# Nanobody substitutions against limonene-1,2-epoxide hydrolase

The target is a bacterial limonene-1,2-epoxide hydrolase.

Target sequence: MTRPVDPDQIVRDFSAAWGRADLDYIMDAFAEDAVYHNMPMQPLEGKVAIRAGIEAFLKQSPGGIDFEIVNQVSAGSLVMNERVDTFENEGSKTAAAVAGFFEIDAEGKIKIWRDYFDMGAFQAS

Starting nanobody, numbered sequentially along its chain: QVQLQESGGGLVQPGGSLRLSCAASGSISIFLALGWYRQPPGKQREWVATISSRGKTNYADSVKGRFAISRDNAKNTVYLQMNDLKPEDTAVYYCNALFRLQLSWGQGTQVTVSS

The two are predicted to dock like this:
Amino acid sequence: MTRPVDPDQIVRDFSAAWGRADLDYIMDAFAEDAVYHNMPMQPLEGKVAIRAGIEAFLKQSPGGIDFEIVNQVSAGSLVMNERVDTFENEGSKTAAAVAGFFEIDAEGKIKIWRDYFDMGAFQAS
Amino acid sequence: QVQLQESGGGLVQPGGSLRLSCAASGSISIFLALGWYRQPPGKQREWVATISSRGKTNYADSVKGRFAISRDNAKNTVYLQMNDLKPEDTAVYYCNALFRLQLSWGQGTQVTVSS
Repeated sequence: MTRPVDPDQIVRDFSAAWGRADLDYIMDAFAEDAVYHNMPMQPLEGKVAIRAGIEAFLKQSPGGIDFEIVNQVSAGSLVMNERVDTFENEGSKTAAAVAGFFEIDAEGKIKIWRDYFDMGAFQAS
Repeated sequence: QVQLQESGGGLVQPGGSLRLSCAASGSISIFLALGWYRQPPGKQREWVATISSRGKTNYADSVKGRFAISRDNAKNTVYLQMNDLKPEDTAVYYCNALFRLQLSWGQGTQVTVSS
């Protein structure tokens, strides 16, 4: 059964929630067995691990992340985007170019999220 | 992927000192924060100290004034200097590192404070 699931819009709404630092919305968007993977790191498997990472991040960057979607395409359950991710920590802003891959399940939840990026974008100046 | 390895734990008398080290397999300059947690016997893991990428330190109330976190980017190492140790400080100590939304953890080092 297919409900009116719109993967493109789901990812846009999810992205906007990060700008609000809306932890409850962000966590509800993940499937129970979701995998979030920053590709140079180990994947985070399941909502417990994902929540722990988000809480640690928001402690350092309470304003969340501004996901500026430059380009986004979807095909079936898959979404890919090109973003500039900006966050502030201790008065300094970090902006990084990121390519994201998302798989949305039949319930409209994010099952897979992979981010591809240059590690050098995150080095301290 | 970055790996973290703690060392420097051991048995110490109350009032004593230990210095824990956490060696990273890669550059620590990429981490938004580095920190120490501990898990006392039979209890949940609890936060101890954090050092930011710019060197700002924060501590749990239970260790303020006794513990000092520091970092050496050239050696890719984070330290925890623990002074005036108490039996309540007995725990497995873990270092961690935050990159974006992902935490990496070490394997832990045992600290035992006993008379």

All structures and binding outcomes here are computed predictions, not laboratory measurements.

Round 1. In the binder's CDR3, L98 rests on target A56, and F99 on target M41, F117, M119 and F122. Does L98V/F99R push affinity up or down? Prediction: Sharply down. No reliable pose emerges, and the starting design remains the current lead. Placing a charge among methionines and phenylalanines is probably costly, though the shorter side chain at 98 may also contribute.

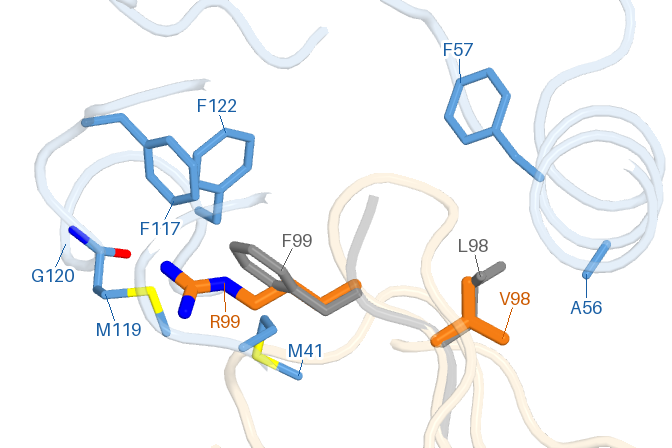
L98V/F99R overlaid on the earlier pose near target M41, A56, F117 and F122, with old side chains gray, new ones orange and target residues blue. Each close-up shows one of several predicted models, with close polar atoms joined by dashes; the text counts only contacts that most of the models share.

Round 2. Binder L98 and L103, both in CDR3, lie against A56 on a target helix. What does L98E/L103A do to affinity? Prediction: It reduces it greatly, and the pair is dropped. The model cannot place the binder with confidence. Swapping one leucine for an acid and trimming the other plausibly strips nonpolar cover from the helix.

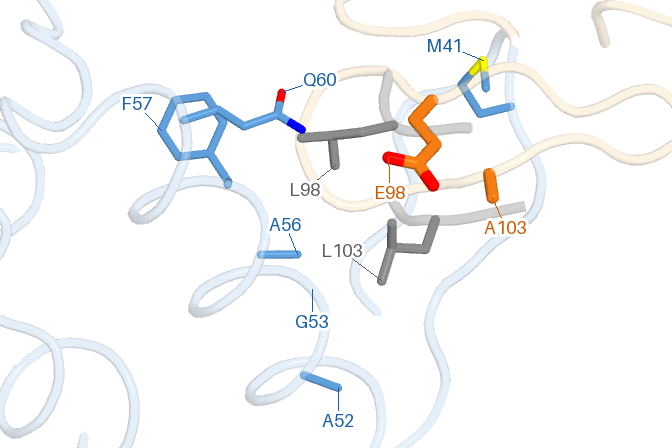
L98E/L103A beside target A52, A56, F57 and Q60.

Round 3. Binder T50 in CDR2 grazes target Q60, while Q102 in CDR3 hydrogen-bonds to target N38 and Q42 and packs against N38, M41 and L44. Would T50S/Q102I leave binding unaffected? Prediction: Yes, essentially, so the current lead stays. S50 makes no steady contact, and I102 packs against target Y36, N38, M41 and L44. Nonpolar contact may compensate for the lost hydrogen bonds.

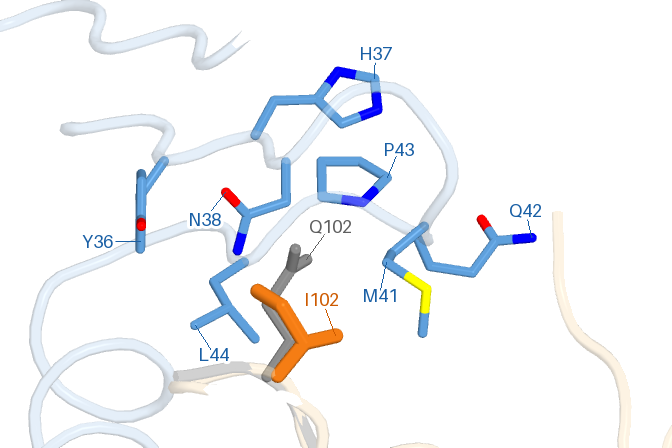
Q102I among target Y36, N38, M41, Q42 and L44.

Round 4. Binder K56 in CDR2 only brushes target E90. Which way does K56N move affinity? Prediction: Neither way, it seems, and it is not kept. N56 hydrogen-bonds to E90, while binder Q1 loses its bond to target Q42. A new bond on a target loop may gain little over bonding to water.

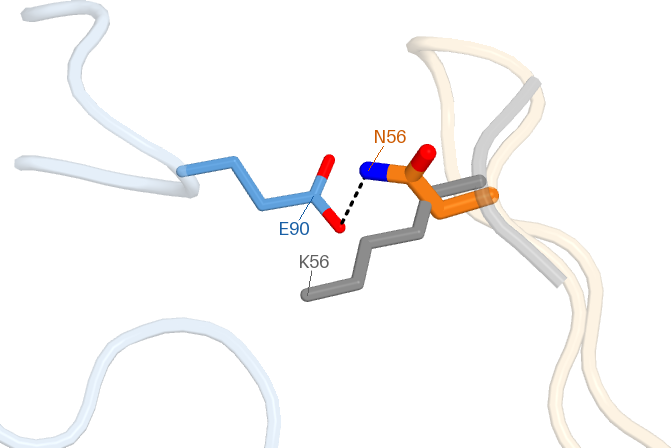
K56N next to target E90.

Round 5. Binder F99 sits in the target's methionine and phenylalanine patch, and L101 in CDR3 meets target W18, Y36, I54 and F57. How does F99R/L101F affect affinity? Prediction: It lowers it severely, and the current lead stands. The binding arrangement becomes uncertain. F99R, shared with round 1, is the natural suspect, so this says little about phenylalanine at 101.

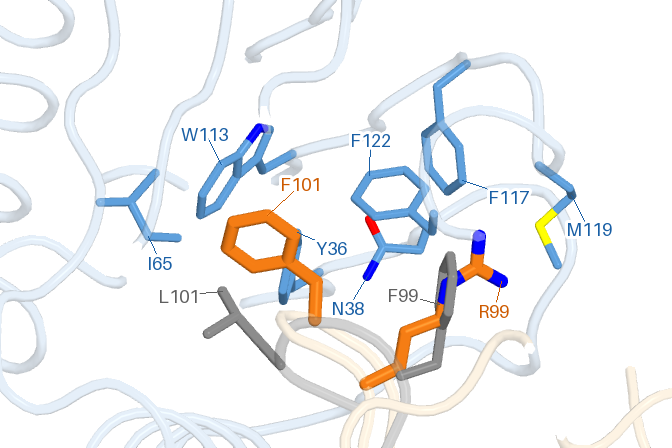
F99R/L101F superposed on the earlier pose, with target Y36, W113, F117 and F122.

Round 6. Binder R100 in CDR3 forms salt bridges with target D85 and D115, hydrogen-bonds to N38, packs against F117 and F122, and lies near the like-charged R83. Binder L103 touches target A56. Is it true that R100N/L103W would leave binding unchanged? Prediction: No, binding would drop steeply, so neither is kept. No dependable pose is found. Asparagine may fill the arginine's space poorly, or tryptophan may crowd the helix.

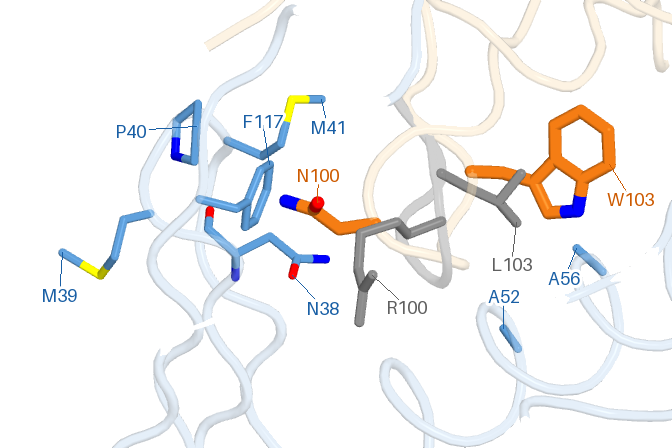
R100N/L103W laid over the earlier pose, near target N38, M41, A56 and F117.

Round 7. Binder L98 covers target A56, and F99 contacts target M41, F117, M119 and F122. Does L98S/F99H send affinity up or down? Prediction: Far down, and the pair is discarded. The model settles on no convincing complex. Both replacements are more polar, which probably suits these greasy surfaces badly even though histidine keeps a ring.

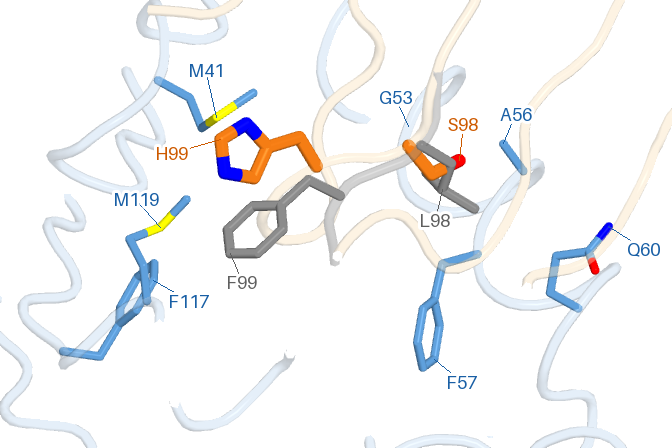
L98S/F99H on the earlier pose, beside target M41, A56, F117 and M119.

Round 8. Binder S29 in CDR1 skims target F122, Q123 and A124, and R54 in CDR2 lightly touches target E90. What does S29Y/R54Y do to affinity? Prediction: It reduces it greatly, and the current lead holds. No trustworthy pose results. The faint original contacts do not explain so large a loss, though two bulky rings could disturb the loops.

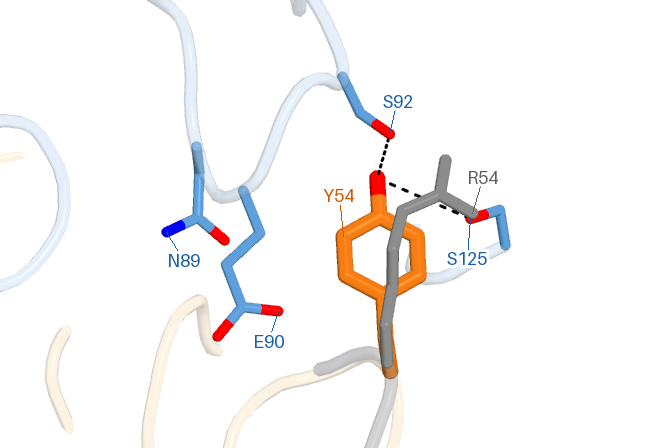
R54Y near target N89, E90 and S92.

Round 9. Binder R100 pairs with target D85 and D115, close to the target's positive R83. Would R100H leave binding as it is? Prediction: Yes, essentially, and arginine stays. H100 gives up both salt bridges and packs against target F87 and F122. Ring packing and relief from R83's repulsion may offset the loss, which suggests that the salt bridges are replaceable.

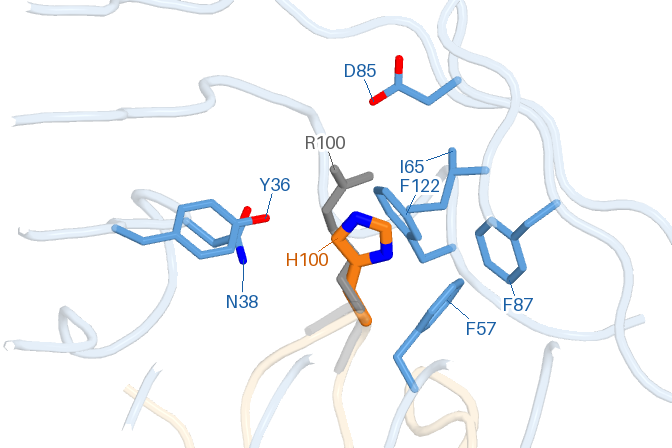
R100H among target N38, D85, F87 and F122.

Round 10. Binder Q102 hydrogen-bonds to target N38 and to the backbones of N38 and Q42, and packs against N38, M41 and L44. Does Q102N push affinity up or down? Prediction: Up, and this variant becomes the current lead. N102 retains bonds to N38 and the Q42 backbone and still touches M41, while binder R100 loses its bond to N38. The contacts offer no clear explanation, but a shorter amide may sacrifice less flexibility on binding.

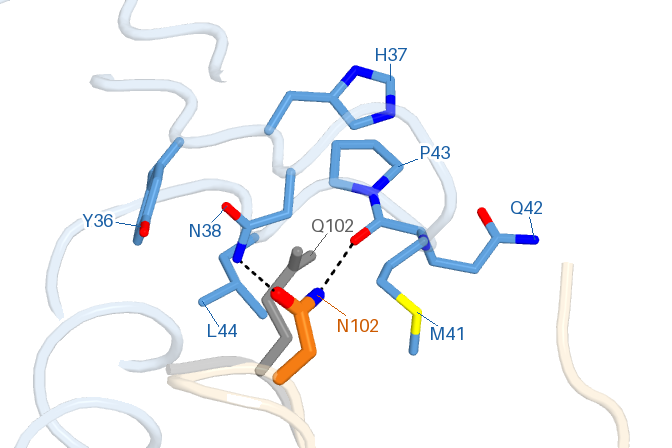
Q102N beside target N38, M41, Q42 and L44.

Round 11. Binder L101 now occupies a pocket of target W18, Y36, G53, I54 and F57. How does L101Y affect affinity? Prediction: It leaves it about the same and is not adopted. Y101 also reaches target I65, F67 and W113 and hydrogen-bonds to Y36. However, binder F99 loses target M119, and N102 loses its bond to target Q42. The pocket apparently accepts a ring at some cost to neighboring contacts.

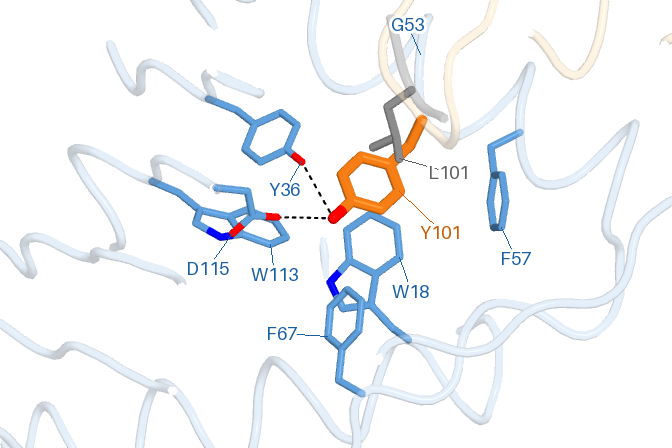
L101Y among target W18, Y36, F57, F67 and W113.

Round 12. Binder R54 now packs against target E90 and hydrogen-bonds to S92, while binder L101 sits in the pocket by target W18 and Y36. Is it true that R54H/L101V would leave binding unaffected? Prediction: No, binding would rise greatly, and both substitutions enter the current lead. H54 hydrogen-bonds to both E90 and S92. V101 trades target W18 for L44, keeping Y36, G53, I54 and F57. Better polar pairing, a more comfortable pocket fit or both could be responsible.

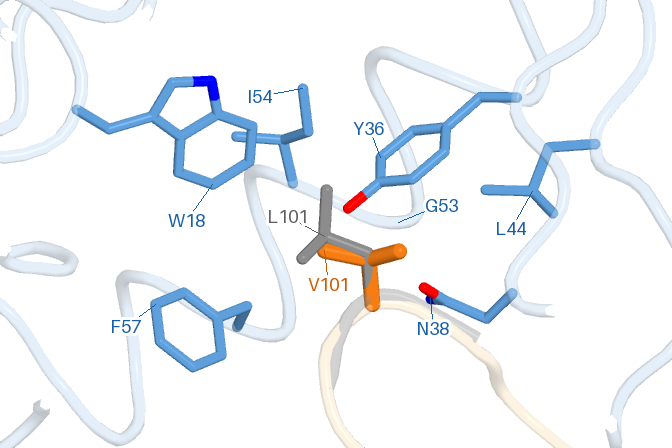
L101V among target W18, Y36, L44, I54 and F57.

Round 13. Binder R100 bridges to target D85 and D115 and touches F122, while N102 bonds to target N38 and Q42 and rests on M41. Which way does R100K/N102G move affinity? Prediction: Down, so the pair is dropped. K100 keeps both salt bridges but packs against target I65 and F87 instead. G102 makes only glancing contact, and binder V101 loses target L44. Removing the side chain at 102 is a plausible cause, although lysine may share the blame.

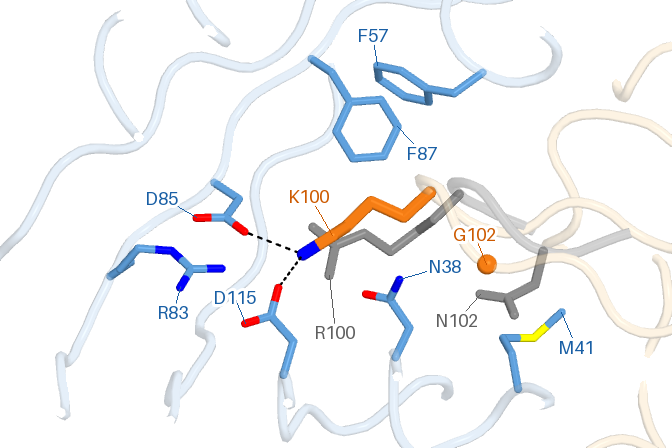
R100K/N102G near target N38, M41, R83, D85 and D115.

Round 14. Binder L32 in CDR1 packs against target F57, Q60, F87 and N89, and F99 against target M41, F117, M119 and F122. What does L32F/F99V do to affinity? Prediction: It cuts it sharply, and neither is retained. F32 gains F122 but loses Q60 and N89, while V99 no longer reaches F117. Both remain hydrophobic, so shape probably matters as well as greasiness.

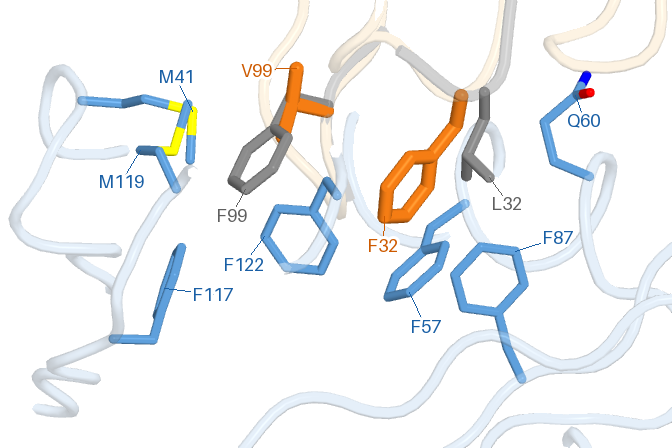
L32F/F99V with target M41, F57, Q60, F87, F117 and F122.

Round 15. Binder L32 lies against target F57, Q60, F87 and N89, and F99 against the nonpolar patch around target F117. Would L32P/F99R leave binding unchanged? Prediction: No, it would fall heavily, and the current lead stays. The model finds no credible docking. Arginine again brings charge to a hydrophobic site, and proline may also distort CDR1.

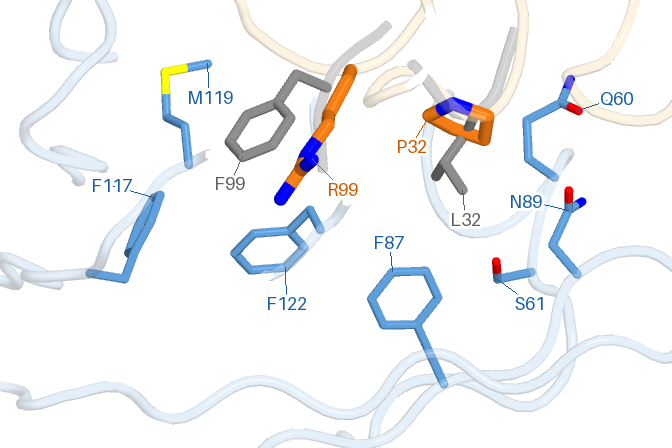
L32P/F99R overlaid on the earlier pose, near target Q60, F87, F117 and F122.

Round 16. Binder I30 in CDR1 touches target M119, as does F99, which also meets target M41, F117 and F122. Does I30S/F99G take affinity up or down? Prediction: Steeply down, and the variant is set aside. Its placement on the target is unresolved. Removing two hydrophobic side chains likely leaves the patch around M119 uncovered.

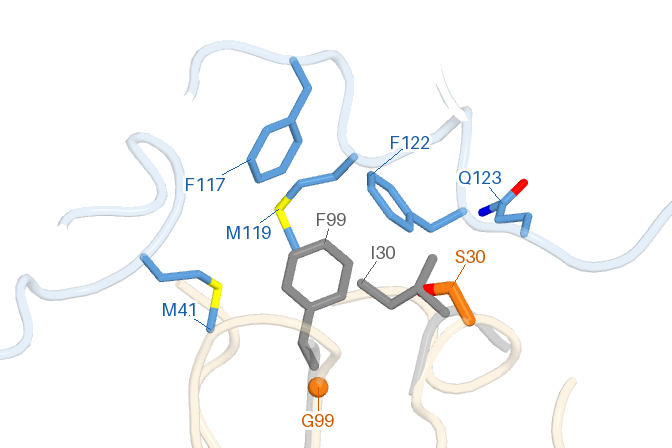
I30S/F99G superposed on the earlier pose, with target M41, F117, M119 and F122.

Round 17. Binder F99 spans target M41, F117, M119 and F122. What does F99L alone do to affinity? Prediction: It reduces it, so phenylalanine stays. L99 keeps the other contacts but loses F117, as valine did. With no accompanying substitution, this is the clearest sign that the ring's reach or aromatic packing matters.

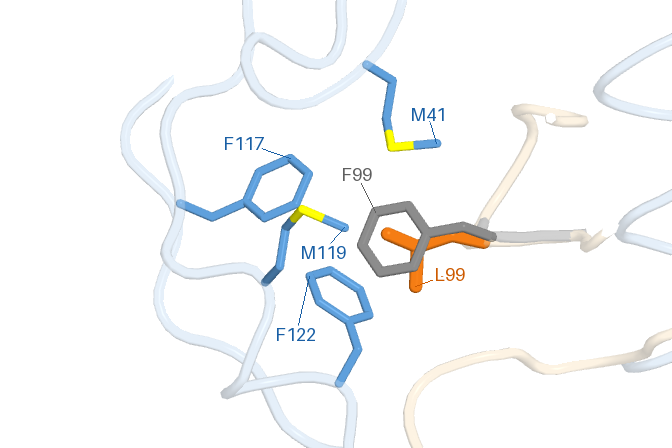
F99L against target M41, F117, M119 and F122.

Round 18. In the binder's CDR3, L103 now only grazes target A56, and S104 scarcely reaches target M41. Is it true that L103I/S104L would leave binding unaffected? Prediction: No, binding would rise, and both join the current lead. I103 packs against A56 and L104 against M41, while binder S29 gains a backbone hydrogen bond with target A124. Firmer nonpolar contact probably helps, though neither substitution is tested alone.

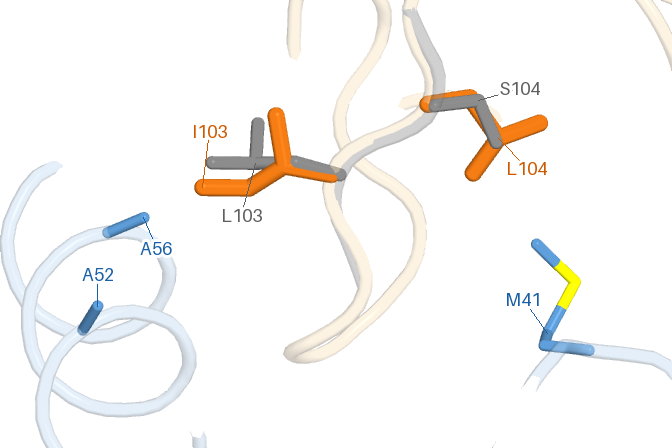
L103I/S104L beside target M41, A52 and A56.

The best design overall carries R54H/L101V/Q102N/L103I/S104L. It has a confidently modelled interface and is predicted to bind far better than the starting nanobody.

Final sequence: QVQLQESGGGLVQPGGSLRLSCAASGSISIFLALGWYRQPPGKQREWVATISSHGKTNYADSVKGRFAISRDNAKNTVYLQMNDLKPEDTAVYYCNALFRVNILWGQGTQVTVSS

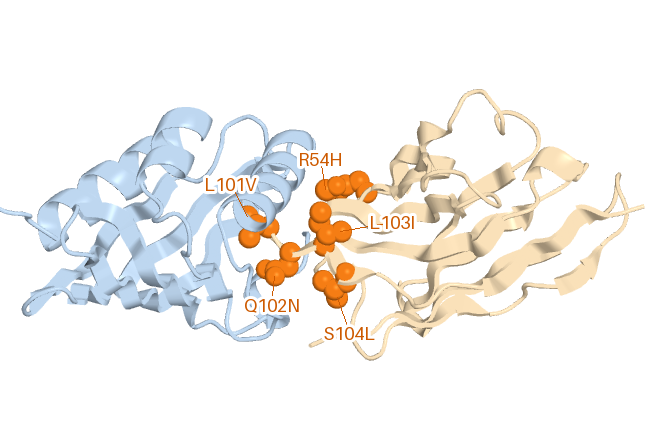
The whole final complex, with the target pale blue, the binder pale orange and side chains that differ from the start as orange spheres.

The predictions favor a largely hydrophobic CDR3 with a few well-placed polar groups. Binder position 99 prefers phenylalanine against target M41, F117, M119 and F122, and every variant replacing it fares worse. Position 100 accepts either arginine paired with target D85 and D115 or histidine packed against target aromatics. At 101, valine belongs to a strongly favored pair, while the larger tyrosine brings no gain. Asparagine is preferred at 102, bonding to target N38 and Q42. Branched nonpolar side chains at 98, 103 and 104 cover target A56 and M41.

Outside CDR3, the favored design keeps binder I30 against target F122 and Q123, and L32 against target F57 and F87. Binder H54 supplies hydrogen bonds to target E90 and S92.

The predictions argue against charged, polar or smaller side chains at binder position 99. On the weaker evidence of paired substitutions, they also discourage polar residues at 30 and 98, proline or phenylalanine at 32, asparagine at 100, glycine at 102, alanine or tryptophan at 103, and tyrosines at 29 and 54.